Nanobody substitutions against a DjlA N-terminal domain protein

Target, a co-chaperone DjlA N-terminal domain-containing protein from a Rhodospirillaceae bacterium: MRQELQELKVEIYQDGSVDADEVKTLRTVLRLYGLGEQEARLLLDINNVLSRHDRHTDFDALLVESITDYVLDDDKVLSQDKLNWLKENVFKDDRIDQNEKNIIAQIDKTAKTMPPGFGDLLRA

Starting nanobody (VHH): QVQLQESGGGLVQAGGSLRLSCAASGRDLSDFVIGWFRQAPGTEREFVAAIEWSDERKYYADSVKGRFTISIDKAKNTVYLQMNSLKPEDTAVYYCAAIPIGPPRRGEGYWGQGTQVTVSS

Modelled complex:
Amino acid sequence: MRQELQELKVEIYQDGSVDADEVKTLRTVLRLYGLGEQEARLLLDINNVLSRHDRHTDFDALLVESITDYVLDDDKVLSQDKLNWLKENVFKDDRIDQNEKNIIAQIDKTAKTMPPGFGDLLRA
Amino acid sequence: QVQLQESGGGLVQAGGSLRLSCAASGRDLSDFVIGWFRQAPGTEREFVAAIEWSDERKYYADSVKGRFTISIDKAKNTVYLQMNSLKPEDTAVYYCAAIPIGPPRRGEGYWGQGTQVTVSS
Repeated sequence: MRQELQELKVEIYQDGSVDADEVKTLRTVLRLYGLGEQEARLLLDINNVLSRHDRHTDFDALLVESITDYVLDDDKVLSQDKLNWLKENVFKDDRIDQNEKNIIAQIDKTAKTMPPGFGDLLRA
Repeated sequence: QVQLQESGGGLVQAGGSLRLSCAASGRDLSDFVIGWFRQAPGTEREFVAAIEWSDERKYYADSVKGRFTISIDKAKNTVYLQMNSLKPEDTAVYYCAAIPIGPPRRGEGYWGQGTQVTVSS
């Protein structure tokens, strides 16, 4: 994982917040170096640290866009492997925050093809 | 909407230097990062260096840190890549790219046609 992302992670974890400049830096690094599984997990981990009390609207948008882009291929297909990944990483516990709900809704809106079982995430 | 024109590629001996230029035109670039990617035959395109238009914050791939320097001349709408201590493994087609980093935008960005850099051993 990129040094710039690790430095941002440390800063965000120290105060439980993220500002617009940090979101811009996150977006820039992800677009220059690419968005893989490690980067997607990082964004979900940041979301968990921020909680509902200290989140920034720009981060919420980045998270939803980035996870949607990670799990859909170029043809907007959600594979079974990526559905399993969503279940393991977005629905880790019994409580699903609004950002995680928005991720599932955005995938539903954007995907052209989804595997069986995706509907279970919409009801959660 | 954004047009990018690269120049400055060529043939150079190992240890030598080249300066690439990327002239941009077409629209306000304030929410963009402008930079360079490269692709050698049989490989995927890889990030080299980039600079944020507004804040001039610079980004470098680990393989080029200390050897390459990116800079910007906003009056000329031009981004420069100074490549020093060139190695044969730097041989590639170098593409300029303008990639949006502001509010949600369409597409992955704008790309030039590329300029060949060849470093002889």

The nanobody starts on the target's helical stretch from Lys24 to Tyr33, with its framework and CDR2 around target Leu32 and CDR3 beside target Arg31. Numbering is sequential along each chain, and substitutions are always in the nanobody. All structures and binding outcomes here are computer predictions, not measurements. Each variant is made from and compared with the working design, the best so far.

Variant 1. Arg57Gln, Pro100Ile and Ile101Thr replace a CDR2 residue hydrogen-bonded to target Thr25 and CDR3 residues that bond through the backbone to target Arg31 and pack against Lys24 and Thr28, respectively. Predicted affinity falls, and the variant is dropped. Ile100 keeps the backbone bond, but Gln57 finds no lasting partner, Thr101 only grazes the helix, and nanobody Asp55 loses its salt bridge to target Lys24. The shorter side chains probably cover the helix less well.

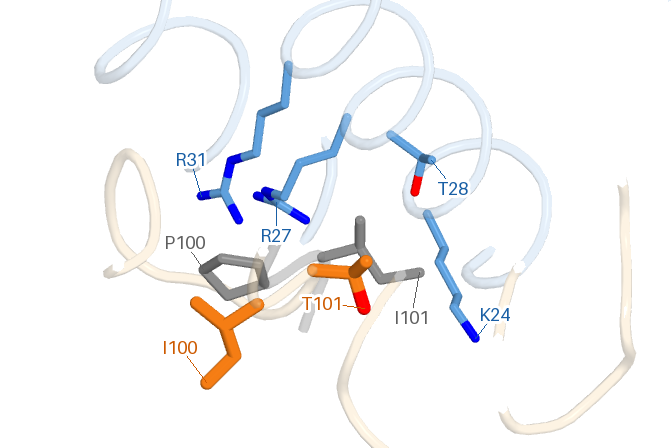
Ile101Thr and Pro100Ile by target Lys24, Arg27, Thr28 and Arg31, with old side chains gray, new ones orange and the target blue. Throughout, dashed lines are the polar contacts of just the one model drawn; the text counts only contacts that most of the models share.

Variant 2. Tyr59Gln and Pro100Tyr alter the CDR2 ring lying on target Thr28, Val29 and Leu32, and the proline bonded to Arg31. The modelled interface deteriorates sharply, so neither is kept. No reliable binding pose emerges. Removing an aromatic ring from a largely nonpolar patch is a plausible cause, though the bulk of Tyr100 could also matter.

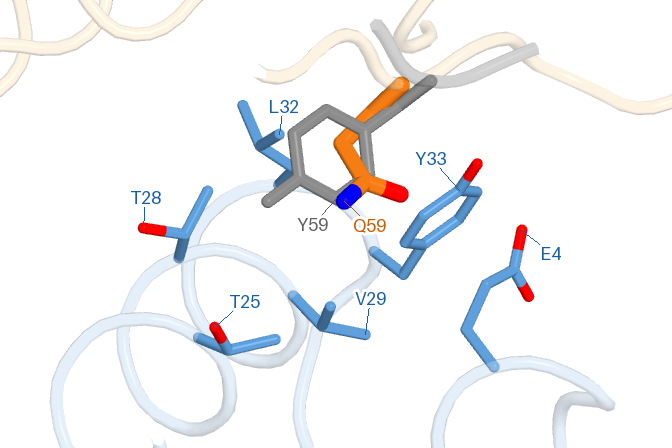
Tyr59Gln with target Thr28, Val29, Leu32 and Tyr33.

Variant 3. Arg57Ser and Pro100Ser revisit the partners of target Thr25 and Arg31, while Gly102Thr adds a side chain where CDR3 brushes Arg27. This set is predicted to impair binding and is discarded. Ser100 retains the backbone bond, but Ser57 makes no stable contact, Thr102 adds little, and nanobody Ile101 slips off target Thr28. Replacing both a proline and a glycine may unsettle the loop.

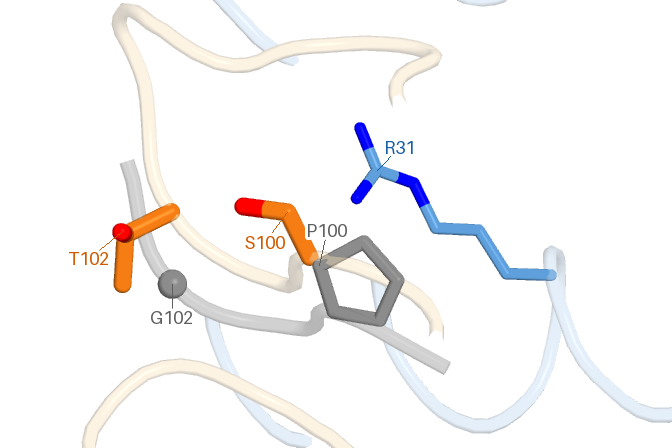
Pro100Ser and Gly102Thr beside target Arg31.

Variant 4. Pro104Ser, Arg105Leu and Arg106His change a CDR3 segment whose proline skims target Glu65 and whose arginines have no consistent partner. Predicted affinity rises, and this becomes the working design. Leu105 packs against target Arg27, Leu62, Glu65 and Ser66, with backbone bonds to Arg31 and Glu65. His106 packs against and hydrogen-bonds to target Glu65 and Asp69, while Ser104 touches only lightly. The gain likely comes from engaging a second helical stretch, perhaps helped by less positive charge near the target's arginines.

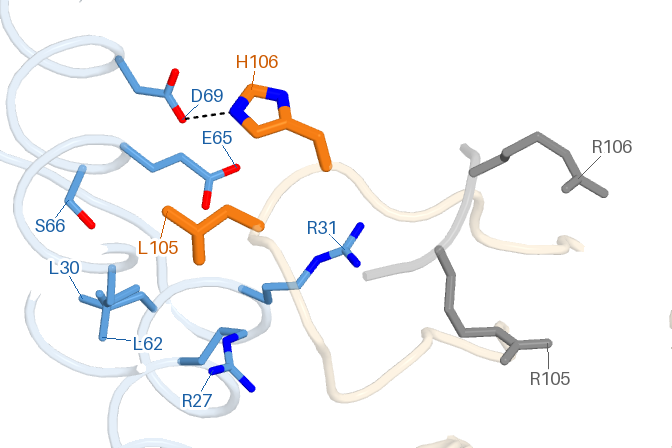
Arg105Leu and Arg106His with target Arg27, Arg31, Leu62, Glu65 and Asp69, the old binder overlaid on the new pose.

Variant 5. Val33Ser and Leu105Thr put small polar groups in place of a CDR1 contact with target Leu32 and the leucine lying between Arg27 and Glu65. Predicted affinity is essentially unchanged, and the working design stays. Ser33 barely reaches Leu32, and Thr105 trades packing for a hydrogen bond to target Arg31. New packing by nanobody Phe37 and Ile99 on target Leu32 may compensate.

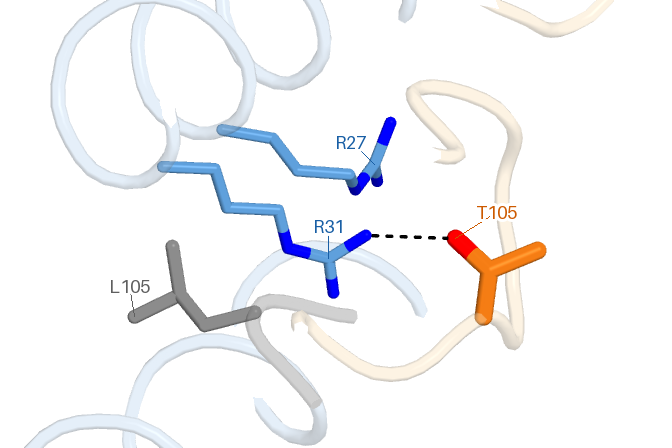
Leu105Thr with target Arg27 and Arg31, the old binder overlaid on the new pose.

Variant 6. Glu52Thr, Ile99Val and Gly102Ala affect a CDR2 salt bridge to target Lys24, CDR3 packing on Arg31 and a glancing contact with Arg27. The predicted effect is negative, and the variant is set aside. Val99 and Ala102 contact much what their predecessors did, but Thr52 only brushes target Thr28. Nanobody Asp55 also leaves target Lys24, so lost charge pairing may contribute.

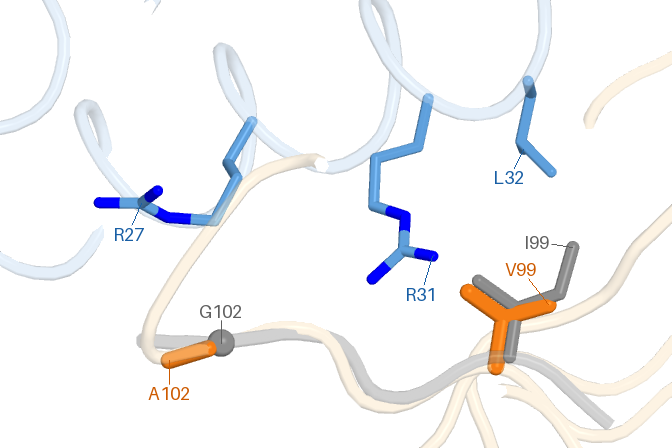
Ile99Val and Gly102Ala near target Arg27, Arg31 and Leu32.

Variant 7. Tyr59Pro, Ile99His and Pro100Leu replace the ring covering target Thr28, Val29, Leu32 and Tyr33, along with CDR3 partners of Arg31. The variant is predicted to bind far worse and is rejected. It has no dependable pose. Proline removes the aromatic surface and may distort the strand, although the other substitutions could share the blame.

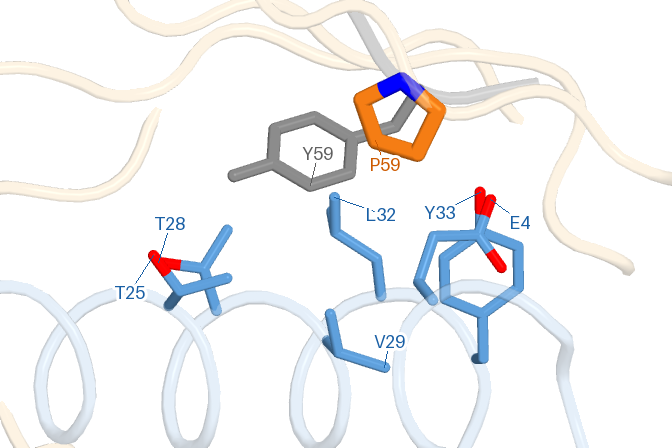
Tyr59Pro with target Thr28, Val29, Leu32 and Tyr33, the variant overlaid on the earlier design's pose.

Variant 8. Pro103Gln changes a CDR3 residue with a backbone bond to target Arg27. The predicted effect is neutral, so proline stays. Gln103 only skims Arg27 and the salt bridges to target Lys24 disappear, while nanobody Ile101 regains target Thr28. The proline ring appears dispensable.

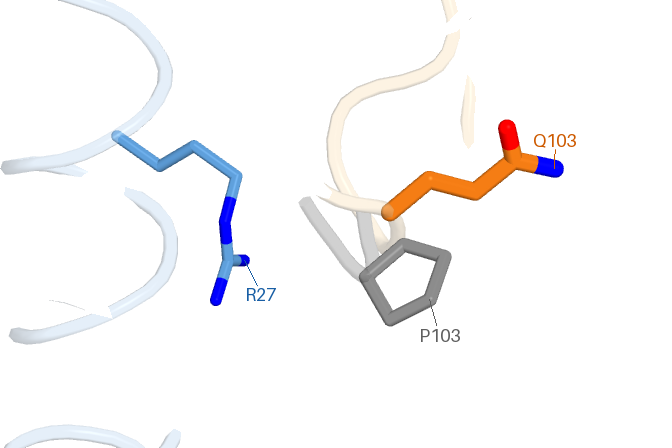
Pro103Gln beside target Arg27.

Variant 9. Pro100Lys, Ser104Lys and Leu105Met alter the backbone partner of target Arg31, a serine grazing Arg27, Arg31 and Glu65, and the packed leucine. Predicted affinity falls, and none is retained. Met105 packs broadly, reaching target Leu30, but neither lysine forms a salt bridge and nanobody His106 loses its side-chain hold on target Glu65. Added positive charge probably suits the neighbouring target arginines poorly.

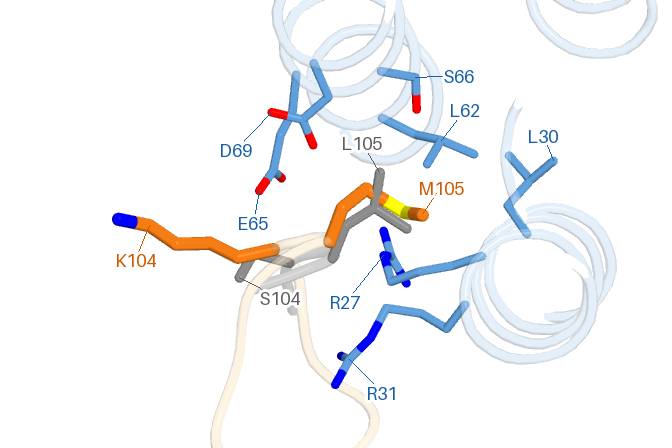
Leu105Met and Ser104Lys with target Arg27, Leu30, Arg31, Leu62 and Glu65.

Variant 10. Ala50Leu enlarges a CDR2 residue resting on target Leu32, and Ile99Val shortens one resting on Arg31. The pair is predicted to impair binding severely and is dropped. Leu50 still meets Leu32, but Val99 hardly reaches Arg31, nanobody Val33 leaves target Leu32, and the salt bridges to target Lys24 break. Leucine may be too large here, displacing the helix.

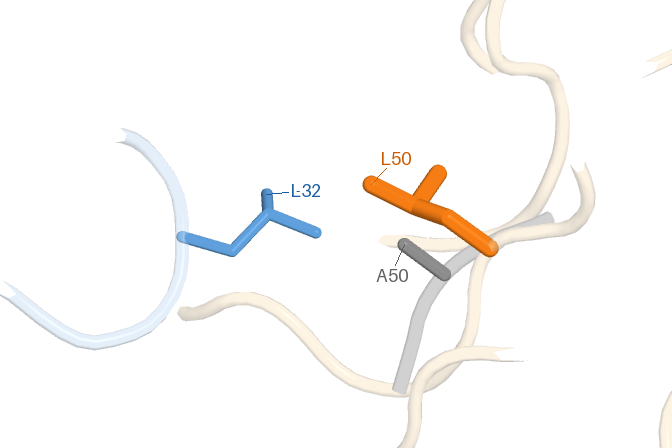
Ala50Leu against target Leu32.

Variant 11. Pro100Asp and Pro103Thr replace the prolines whose backbones bond to target Arg31 and Arg27. The modelled interface improves, making this the working design. Both new residues touch only lightly. Nanobody Gly102 now bonds to target Arg27, Ser104 to target Glu65, and nanobody Asp31 takes over target Lys24 from Glu52 and Asp55, while Arg57 releases target Thr25. A freer loop and negative charge near the target's arginines may both help.

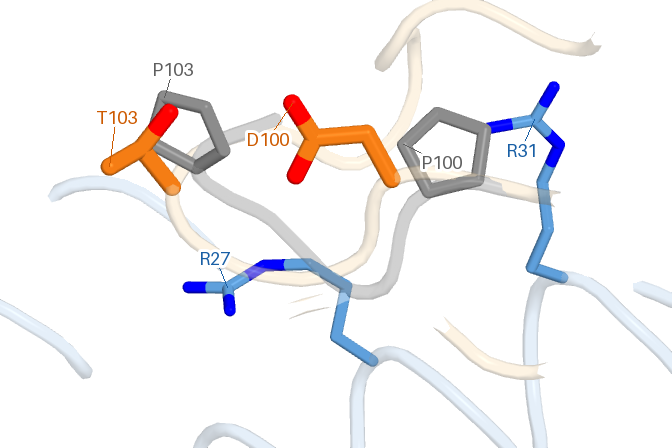
Pro100Asp and Pro103Thr with target Arg27 and Arg31.

Variant 12. Ala50Ser, Ile101Ala and Gly109Val change the contact with target Leu32, the isoleucine lying along Lys24, Arg27 and Thr28, and a CDR3 glycine brushing Arg31. Predicted affinity falls steeply, so the working design stands. None of the new residues holds a steady contact. Stripping nonpolar packing from both ends of the helical stretch is a likely cause, though Val109 might also disturb the loop.

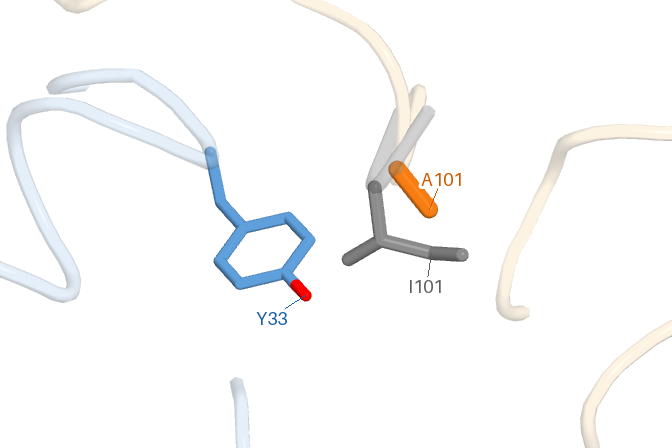
Ile101Ala with target Tyr33, the old binder overlaid on the new pose.

Variant 13. Thr103Asp puts an acid where threonine lightly touches target Arg27. Predicted binding holds level, and threonine is retained. Aspartate is equally peripheral and forms no salt bridge, suggesting that a nearby opposite charge is not enough on its own.

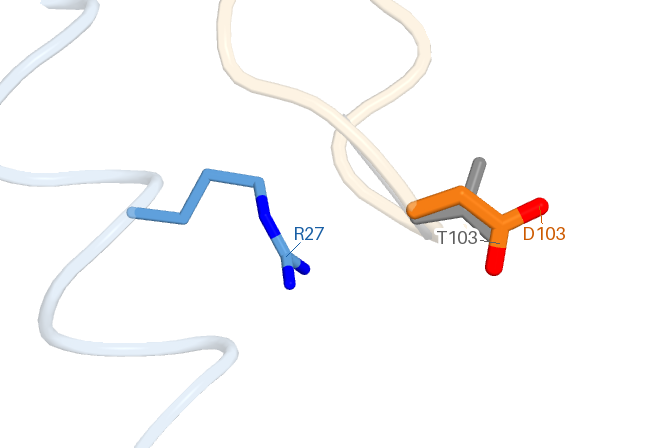
Thr103Asp beside target Arg27.

Variant 14. Tyr59Asn alone replaces the ring on target Thr28, Leu32 and Tyr33. It is predicted to bind worse and is not kept. Asn59 still meets Leu32 and Tyr33 but misses Thr28, and nanobody Leu105 loses packing on target Leu30 and Arg31. This isolated change supports the idea that the patch prefers a broad aromatic surface.

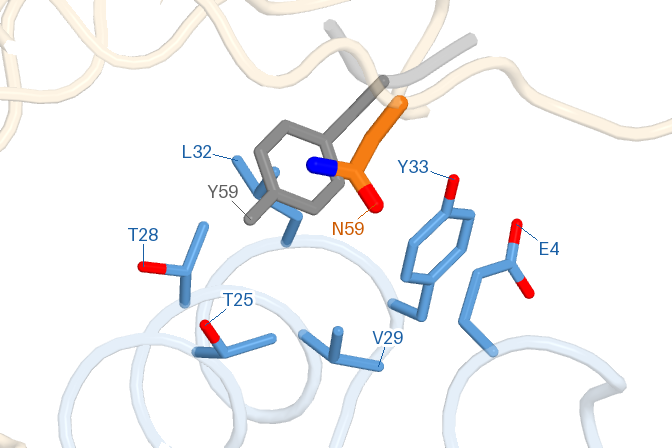
Tyr59Asn with target Thr28, Val29, Leu32 and Tyr33.

Variant 15. Ser104Gly and His106Tyr replace side chains that hydrogen-bond to target Glu65 and, for histidine, also Asp69. The modelled interface deteriorates, and both are discarded. Gly104 has no hydroxyl to offer, while Tyr106 packs on both acids but bonds only to the backbone of Asp69. Restored CDR2 bonds to target Lys24 and Thr25 apparently do not make up for losing donors to the carboxylates.

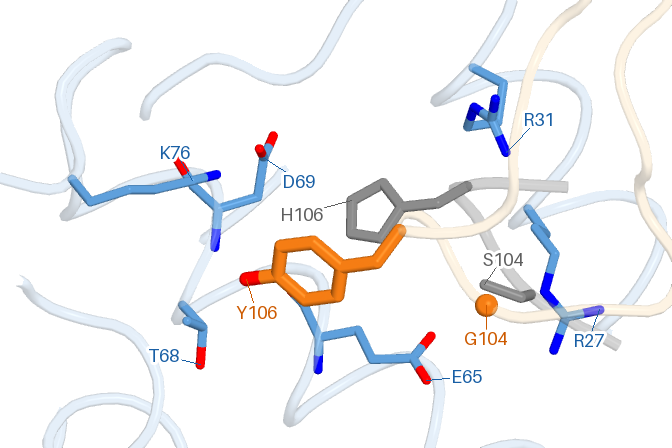
His106Tyr and Ser104Gly with target Arg27, Arg31, Glu65 and Asp69.

Variant 16. Ile99Leu reshapes the side chain packed against target Arg31. Predicted affinity stays about the same, so isoleucine remains. Leu99 keeps that packing, and nanobody Asp100 gains a backbone bond to the same arginine. Either isomer seems able to cover its aliphatic stem.

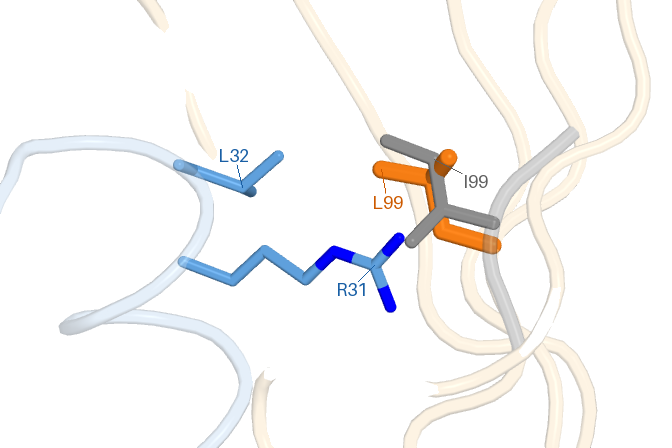
Ile99Leu with target Arg31 and Leu32.

Variant 17. Asp55Asn neutralizes a CDR2 residue that now has no stable target partner. The predicted effect is positive, and the variant becomes the working design. Asn55 only brushes target Thr25, but nanobody Glu52 now packs on Thr25 and hydrogen-bonds to it and to target Thr28. Removing a neighbouring negative charge may let Glu52 settle there.

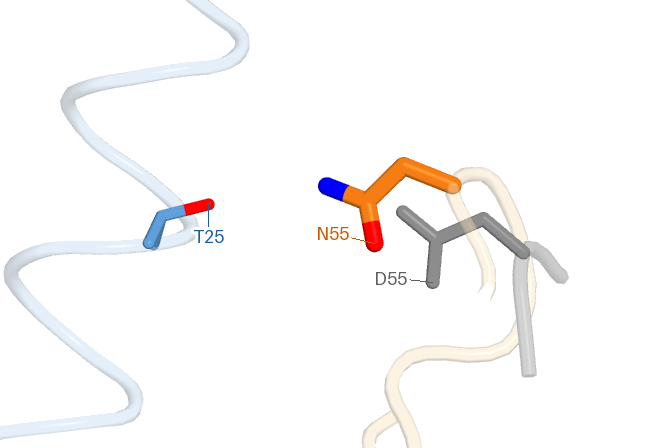
Asp55Asn beside target Thr25.

Variant 18. Val33Tyr, Ser104Asp and Leu105Phe change the contact with target Thr28, the hydrogen bond to Glu65, and the packing on Arg27, Leu30 and Glu65. This combination is predicted to bind much worse and is rejected. Tyr33 of the nanobody packs on target Thr28 and Leu32, and Phe105 reaches target Leu35 but leaves Arg27. Asp104 sits close to target Glu65, so repulsion probably contributes, perhaps with crowding from the rings.

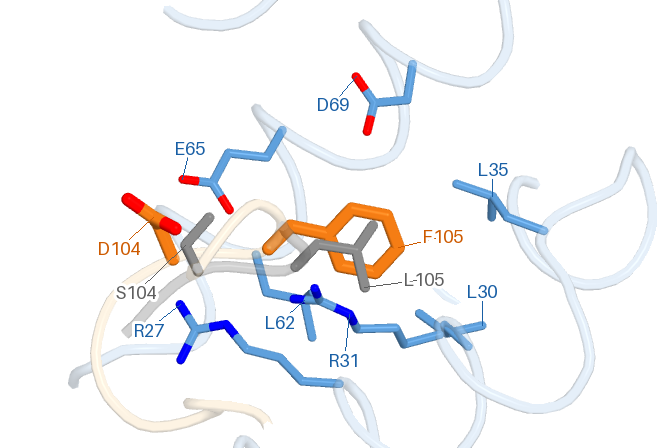
Leu105Phe and Ser104Asp with target Arg27, Leu30, Leu35 and Glu65.

The best design is variant 17, which carries Asp55Asn, Pro100Asp, Pro103Thr, Pro104Ser, Arg105Leu and Arg106His. It is predicted to bind far better than the start, with a confidently modelled interface.

Final sequence: QVQLQESGGGLVQAGGSLRLSCAASGRDLSDFVIGWFRQAPGTEREFVAAIEWSNERKYYADSVKGRFTISIDKAKNTVYLQMNSLKPEDTAVYYCAAIDIGTSLHGEGYWGQGTQVTVSS

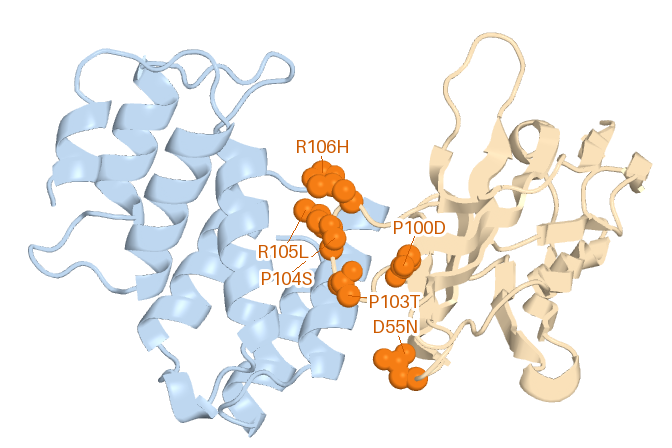
The final complex, with the target pale blue, the binder pale orange and side chains that differ from the start as orange spheres.

The predictions favor aromatic cover for target Leu32 and Tyr33, supplied by nanobody Tyr59 and Phe47, with a small residue at position 50. They favor aliphatic side chains at nanobody positions 99, 101 and 105 along target Lys24, Arg27, Leu30 and Arg31, backed by main-chain hydrogen bonds from CDR3. Target Glu65 and Asp69 suit donors such as Ser104 and His106. Target Lys24 pairs with nanobody Asp31, while target Thr25 and Thr28 suit Glu52 with a neutral residue at 55. Position 103 is tolerant.

The clearest thing to avoid is replacing Tyr59 with a small polar residue. On evidence from combined substitutions, the predictions also disfavor bulk at position 50, shortening Ile101, lysines near the target's arginines, and an acid at position 104 facing target Glu65.